Nanobody variants against the enamine deaminase RidA

The target is RidA, an enamine deaminase from Alphaproteobacteria. The nanobody's site on it is made mostly of loops, with one face of a helix alongside.

Target sequence: MSRKQVFGSSHVPLSPAVRAGDFVFVSGQVPVRADGTVVDGGIEPQTRQVLENVKAALALAGATMDDVVKTTVWIEDARDFGGMNKVYGSVFAKEPPARTTVESRLMIDIKVEIEAVAYAPVK

Starting nanobody: QLQLVESGGGLVQAGGSLRLSCTASGSVDFLGWFRQGPGKEREFVAVINYVMGKIYYVDSVKGRFTISRDNAKNTLYLQMNSLKSEDTAVYYCAAKEYYIRTSYDYWGKGTRVTVSS

Predicted complex (target, then binder):
């Protein structure tokens, strides 16, 4: 019997991670540290924190960054594309996932948000 | 409107212990403690992240301070052991109602902890 499994919780109506069969969906991650504060210092430290948060959300469902097959990247300012890519490429160095990258205003005063989909078959 | 009420502050000798409590009037995504010592900026102490189910401490208090909770009373505790003079501060309970916020939205009035040598 297949069911949607949710991992983590929030006061906002979303789940940090959702598993549906072999796939794990990660809600958009923002550059917030473990202590709940936003990372300073521009696009590079923010991208680093966002990717760490994607990794942590995947881990809730037993998936890893190597399992990621799709990302969507929102950046507030297209001029930050190079800085975002520098950090992103260091994390997804081999067999990078499919990606959509867009310039968009974000819901809070941050430079980058990333969501991910992983393929992580249940053993 | 979310309200946070702290208690448990006081005067204690170095090496002693205190337990602070914070009662929240509603659900939040982050609930934790900050402190502000004399002449210092407010600093993070400890937090529970209800979204990811994790607890984090600043390095200077690891091993000495422990967060626990009483869900029936909607209360968060900070057990402070092996207190040092540098722990002297006003301790604030703080909350982020939604994890996507850039800053902590709600703050208690604070409870004073004084550690004498």
């Amino acid at each position: 019997m297949s069911r949607k499994q949710v991992f983590g919780s929030s006061h906002v109506p979303l789940s940090p991670a959702v598993r549906a069969g072999d796939f794990v969906f990660v809600s958009g991650q923002v550059p917030v540290r473990a202590d709940g504060t936003v990372v300073d210092g521009g696009i590079e430290p923010q991208t680093r924190q966002v990717l760490e948060n994607v990794k942590a959300a995947l881990a809730l469902a037993g998936a890893t960054m190597d399992d990621v097959v799709k990302t969507t990247v929102w950046i507030e300012d297209a001029r930050d594309f190079g800085g975002m890519n520098k950090v992103y490429g260091s994390v997804f160095a081999k067999e990078p996932p499919a990606r959509t990258t867009v310039e968009s205003r974000l819901m809070i005063d941050i430079k980058v948000e990333i969501e991910a989909v992983a393929y992580a078959p249940v053993k | 409107q979310l309200q946070l009420v702290e208690s448990g502050g006081g005067l204690v000798q170095a090496g002693g212990s205190l337990r602070l409590s914070c009662t929240a009037s509603g659900s939040v995504d982050f609930l934790g403690w900050f402190r502000q010592g004399p002449g210092k900026e407010r600093e993070f102490v400890a937090v529970i992240n209800y979204v990811m189910g994790k607890i984090y401490y600043v390095d200077s208090v690891k091993g000495r301070f422990t967060i626990s909770r009483d869900n029936a009373k909607n209360t968060l505790y900070l057990q402070m052991n092996s207190l040092k003079s540098e722990d002297t501060a006003v301790y604030y309970c703080a909350a982020k109602e939604y994890y996507i916020r850039t800053s902590y939205d709600y703050w208690g009035k604070g409870t004073r902890v004084t550690v004498s040598s």

Both chains are numbered sequentially, without an antibody numbering scheme. The site includes the target's loop residues from Gly8 to Pro16, from Ser27 to Val38 and around Ile108, plus Asn53, Ala56, Ala57 and Leu60 on the helix. All structures and outcomes here are computed predictions, untested by experiment. Each trial is compared with the template, the best design up to that point.

Trial 1, Val51Tyr, gives much higher predicted affinity and becomes the template. Like valine, the tyrosine pairs its backbone with target Ser9 and rests against Ser10 and Pro16, but it also hydrogen-bonds to Gln29. Binder Tyr99 leaves target Leu14 and bonds to Gln29 and the Val30 backbone. The long, hydroxyl-tipped side chain probably helps by bridging two target loops.

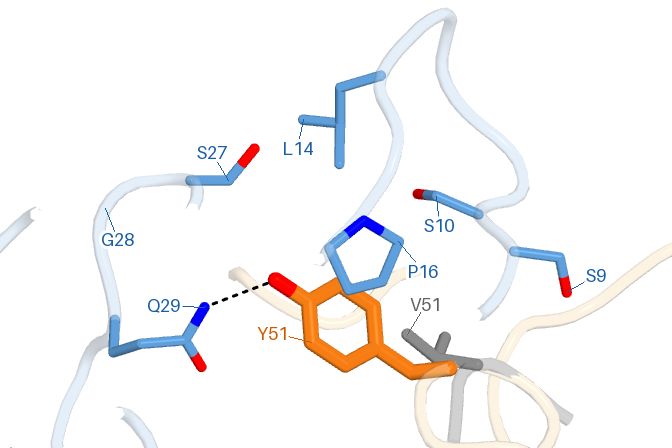
Val51Tyr, with the old side chain gray, the new one orange, and target residues including Ser9, Pro16 and Gln29 blue. Dashes in these pictures mark polar contacts in a single prediction; a bond that most other predictions lack is treated as absent in the text.

Trial 2, Ser27Phe/Tyr99Gln, is a much poorer predicted binder. Binder Tyr99 hydrogen-bonds to target Gln29, Asn53 and the Val30 backbone, whereas glutamine only grazes Ile108. Binder position 27 also loses its backbone bond to target His11. Losing the tyrosine's network is a likely cost, though the changes are not separated.

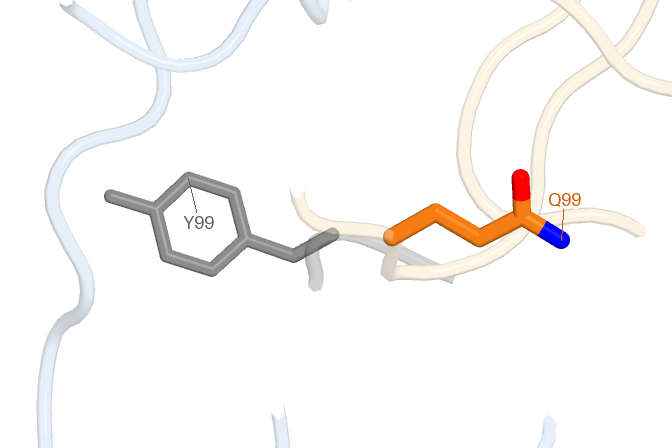
Tyr99Gln, with the old binder laid onto the new pose and no target residue near enough to draw.

In trial 3, Tyr51Trp/Thr102Trp, predicted binding is much weaker. Trp51 lies against target Ser10, Leu14 and Pro16 but lacks the tyrosine's bonds to Ser9 and Gln29. Trp102 meets target Val38, Ile108 and Ile110, where threonine makes little contact. The added nonpolar surface apparently cannot replace the lost hydrogen bonds.

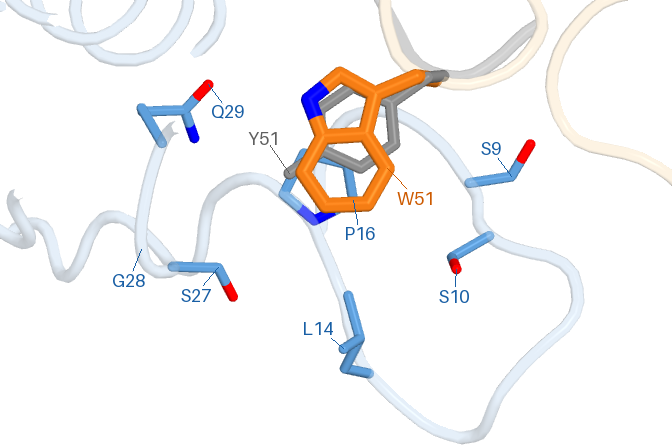
Tyr51Trp beside target Ser10, Leu14, Pro16 and Gln29.

Trial 4, Tyr104Arg, is expected to be a much weaker binder. The tyrosine bonds to the backbone of target Asp35 and covers Gly36, and with arginine the nanobody cannot be placed reliably. A flat ring seems to suit this loop better than a flexible positive charge, despite the nearby aspartate.

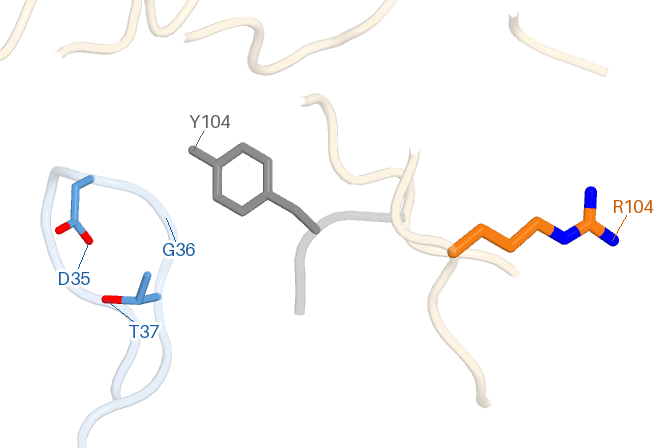
Tyr104Arg laid onto the template's pose, by target Asp35, Gly36 and Thr37.

Trial 5, Tyr51Val/Met52Asn, has much lower predicted affinity. It removes both the tyrosine that reaches target Gln29 and the methionine that sits on Ala56 and Ala57. The resulting complex is too uncertain for new contacts to be read.

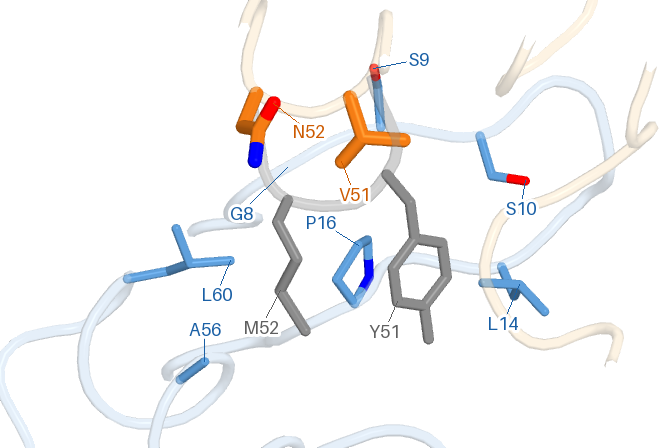
Tyr51Val/Met52Asn with target Ser9, Pro16, Ala56 and Leu60.

Trial 6, Val47Leu/Ile100Phe, is a poorer predicted binder. Leucine keeps valine's contact with target Asp35. Phe100 retains target Ile108 but exchanges Val30 and Met107 for Val12, while binder Tyr99 loses its bonds to target Gln29 and Val30. The new ring may settle in a way that disturbs its neighbour.

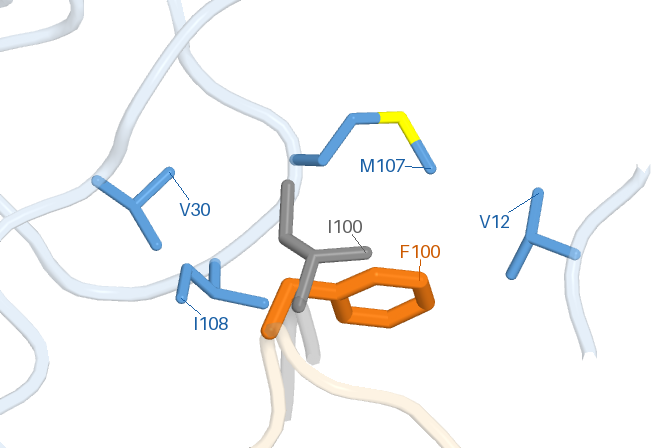
Ile100Phe among target Val12, Val30, Met107 and Ile108.

With Phe30Gly/Tyr51His in trial 7, predicted binding is much weaker, and no dependable arrangement of the complex emerges. Glycine removes the ring lying on target Asp35 and Gly36, and histidine is probably too short to copy tyrosine's link to Gln29. Either loss could be responsible.

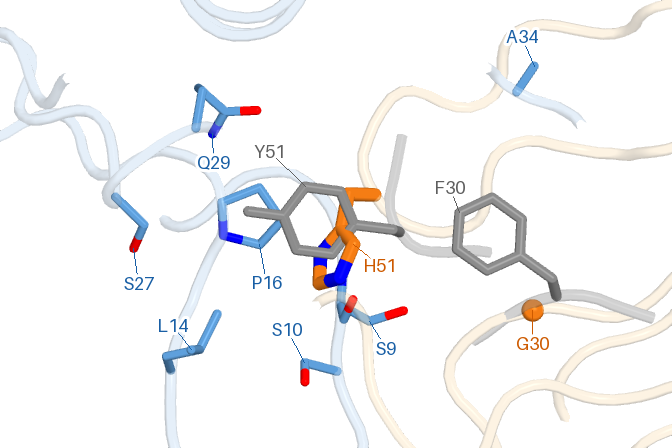
Phe30Gly/Tyr51His with target Ser9, Pro16, Gln29 and Ala34.

Trial 8, Met52Val/Arg101Gln, has lower predicted affinity. Valine gives up methionine's contacts with target Ala56 and Ala57 and only brushes Leu60, suggesting that it is too short to rest on the helix. Binder position 101 stays at the fringe of the interface with either residue.

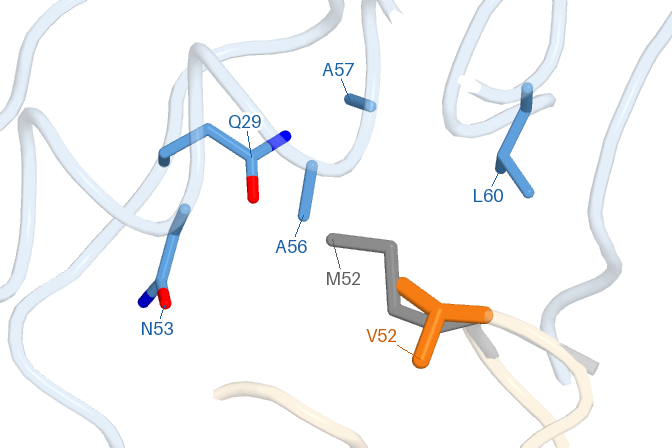
Met52Val facing target Asn53, Ala56, Ala57 and Leu60.

Trial 9, Val28Ala/Arg101Ser, is expected to be a stronger binder, and both changes enter the template. Before and after, binder position 28 merely skims target His11, and position 101 skims target Val38 and Ile108. Binder Asp29 loses a hydrogen bond to target Ser10. These contacts do not explain the gain.

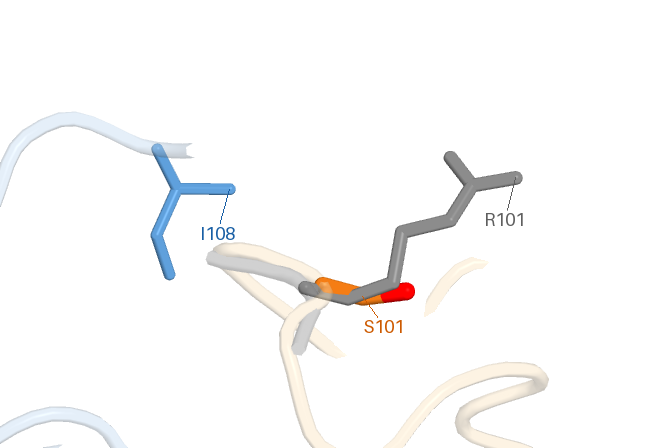
Arg101Ser near target Ile108.

In trial 10, Tyr51Val, predicted affinity is much lower. Valine keeps the backbone pairing with target Ser9 but loses Ser10, Pro16 and the bond to Gln29. As in trial 1, this single change ties the difference to the tyrosine side chain.

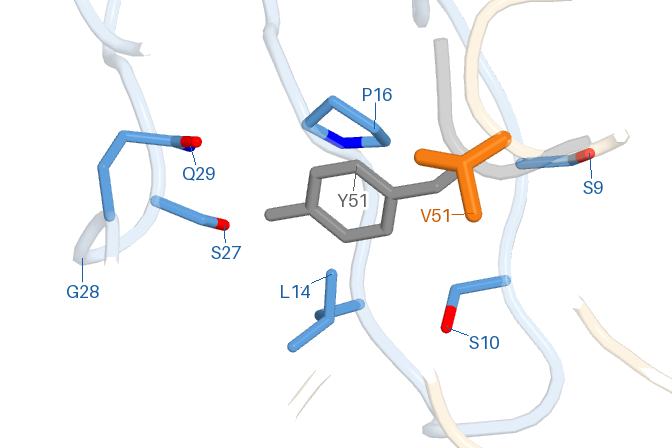
Tyr51Val beside target Ser9, Ser10, Pro16 and Gln29.

Trial 11, Tyr50Phe/Met52Asn, is a poorer predicted binder. Phe50 keeps only part of the tyrosine's backbone bonding to target Ser9. Asn52 touches target Leu60 in place of Asn53, Ala56 and Ala57, and a short polar amide is plausibly a poor match for those alanine methyl groups.

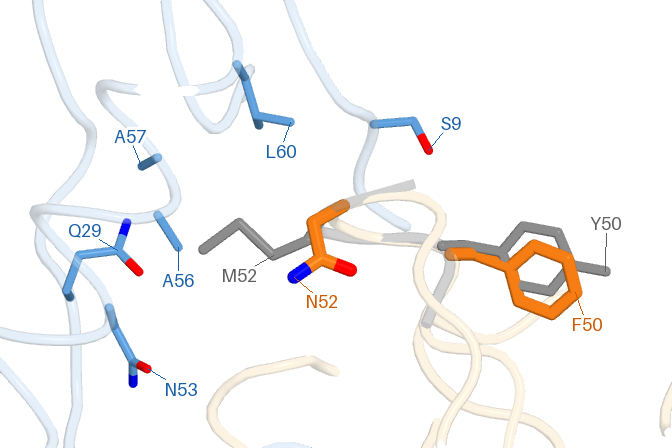
Tyr50Phe/Met52Asn with target Ser9, Ala56, Ala57 and Leu60.

For trial 12, Phe30Leu/Lys96Thr, predicted binding is much weaker. In the template, Phe30 covers target Asp35 and Gly36, and binder Lys96 bonds to the Gly36 backbone. The variant has no trustworthy placement, perhaps because leucine lacks the flat face and threonine the reach to hold this loop.

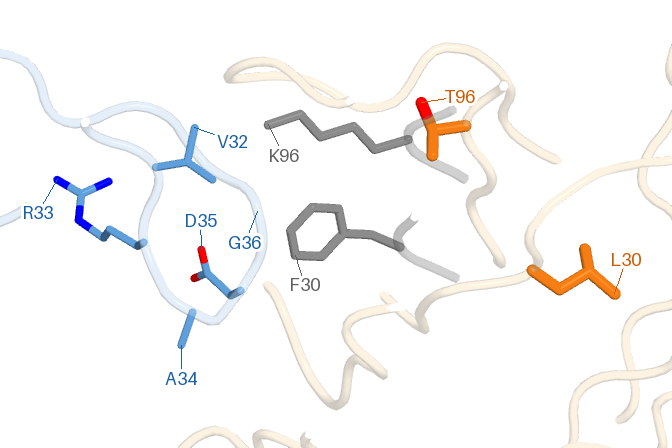
Phe30Leu/Lys96Thr laid onto the template's pose, along target Val32 to Gly36.

Trial 13 applies Tyr51Val/Met52Asn to the current template, and predicted affinity is again much lower. Without the side chains that reach target Gln29 and the helix, the binding geometry is uncertain, as in trial 5. Binder Ala28 and Ser101 do not rescue the pair.

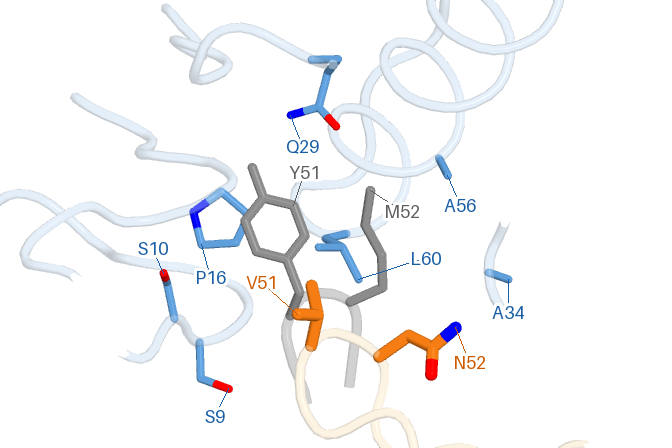
Tyr51Val/Met52Asn with target Ser9, Pro16, Gln29 and Ala56.

Trial 14, Ser27Ala/Tyr56Gly, is expected to be a weaker binder. Alanine loses the serine's hydrogen bond to target His11, and glycine loses the tyrosine's contact with target Ala34. Binder Tyr98 gains bonds to target Gln29 and Val30, which appear insufficient to compensate.

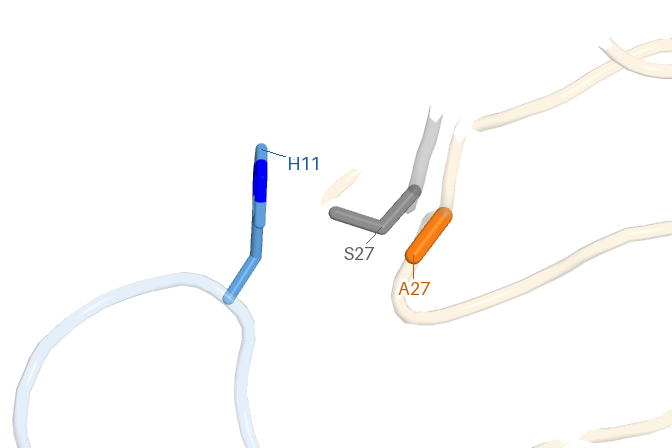
Binder Ser27Ala next to target His11.

Trial 15, Tyr51Val/Met52Asp, is a much poorer predicted binder. Val51 makes only glancing contacts, without the bonds to target Ser9 and Gln29. Asp52 leaves the target helix and hardly reaches Ala34. Valine alone is costly in trial 10, so the effect of the negative charge remains unclear.

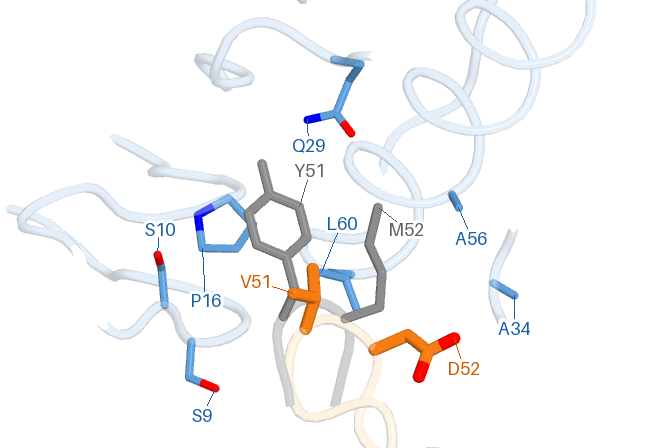
Tyr51Val/Met52Asp with target Ser9, Gln29, Ala34 and Ala56.

In trial 16, Val47His/Met52Trp, predicted binding is much weaker. Histidine still meets target Asp35, while tryptophan keeps methionine's helix contacts and adds Gln29 and Leu60. However, binder Tyr99 loses its bond to target Gln29, and binder Phe44 leaves target Asp35. The larger side chains may crowd out useful neighbours.

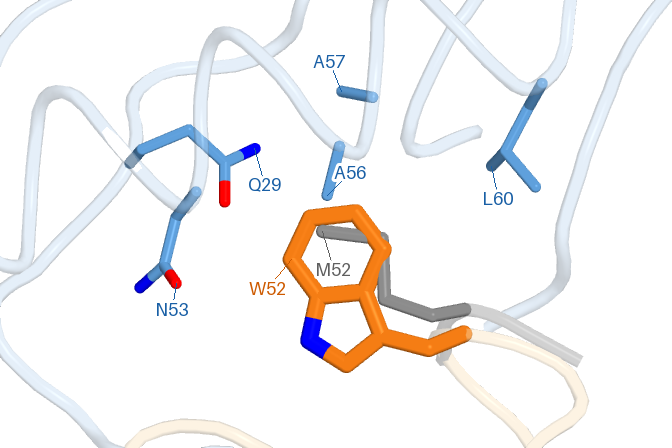
Met52Trp against target Gln29, Asn53, Ala56, Ala57 and Leu60.

Trial 17, Tyr51Val/Thr102Pro, has much lower predicted affinity. Of the tyrosine's contacts, valine retains only the backbone pairing with target Ser9. Proline, like threonine, scarcely meets target Val38 and Ile108. The missing tyrosine could account for the result by itself.

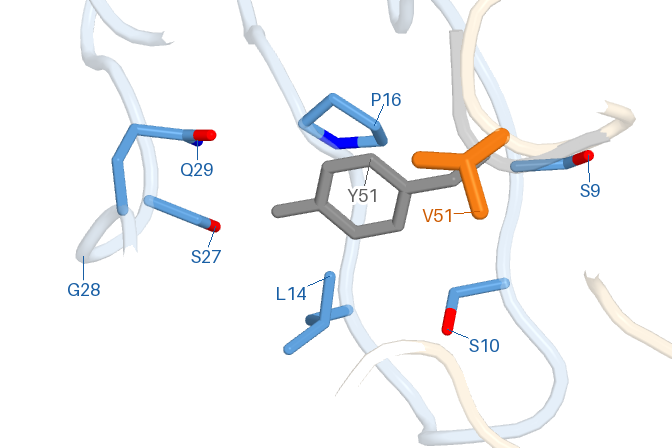
Tyr51Val near target Ser9, Pro16 and Gln29.

Trial 18, Lys54Gly/Ile100Tyr, is a better predicted binder, and both changes are kept. Glycine gives up only a faint contact with target Leu60, which binder Met52 now reaches. Tyr100 keeps target Val30, trades Met107 for Leu14, and hydrogen-bonds to the Gly28 backbone. Its hydroxyl may supply an anchor that phenylalanine lacks in trial 6, although neither ring is tested alone.

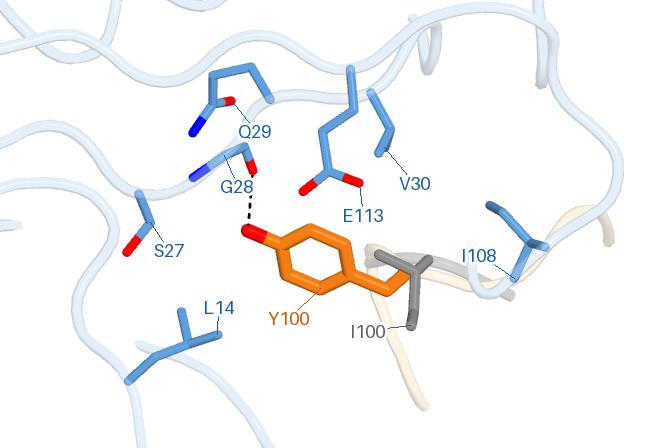
Ile100Tyr among target Leu14, Gly28, Val30 and Ile108.

The best design overall is that of trial 18. It carries Val28Ala/Val51Tyr/Lys54Gly/Ile100Tyr/Arg101Ser, has a confidently modelled interface, and is expected to be a much stronger binder than the start.

Final nanobody: QLQLVESGGGLVQAGGSLRLSCTASGSADFLGWFRQGPGKEREFVAVINYYMGGIYYVDSVKGRFTISRDNAKNTLYLQMNSLKSEDTAVYYCAAKEYYYSTSYDYWGKGTRVTVSS

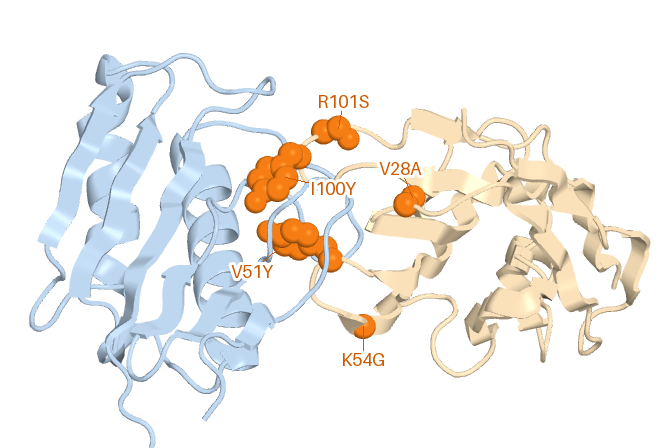
The whole final complex, with the target pale blue, the binder pale orange, and side chains that differ from the start as orange spheres.

Against this target, the predictions favor tyrosines that both lie against the loops and hydrogen-bond to them. The clearest cases, each isolated by a single change, are binder Tyr51, spanning target Ser9, Pro16 and Gln29, and binder Tyr104, on target Asp35 and Gly36. Paired changes suggest the same for binder Tyr99 and Tyr100 along target Gly28 to Val30.

With less certainty, they also favor a flexible, nonpolar methionine at binder position 52 for the helix, and retaining binder Phe30, Tyr56 and Lys96 around target Ala34 to Gly36. Small residues suffice at binder positions 28, 54 and 101. The predictions argue against shortening the anchoring side chains, putting short polar residues opposite the helix alanines, or adding bulk that gains contact at the expense of the hydrogen bonds to target Gln29.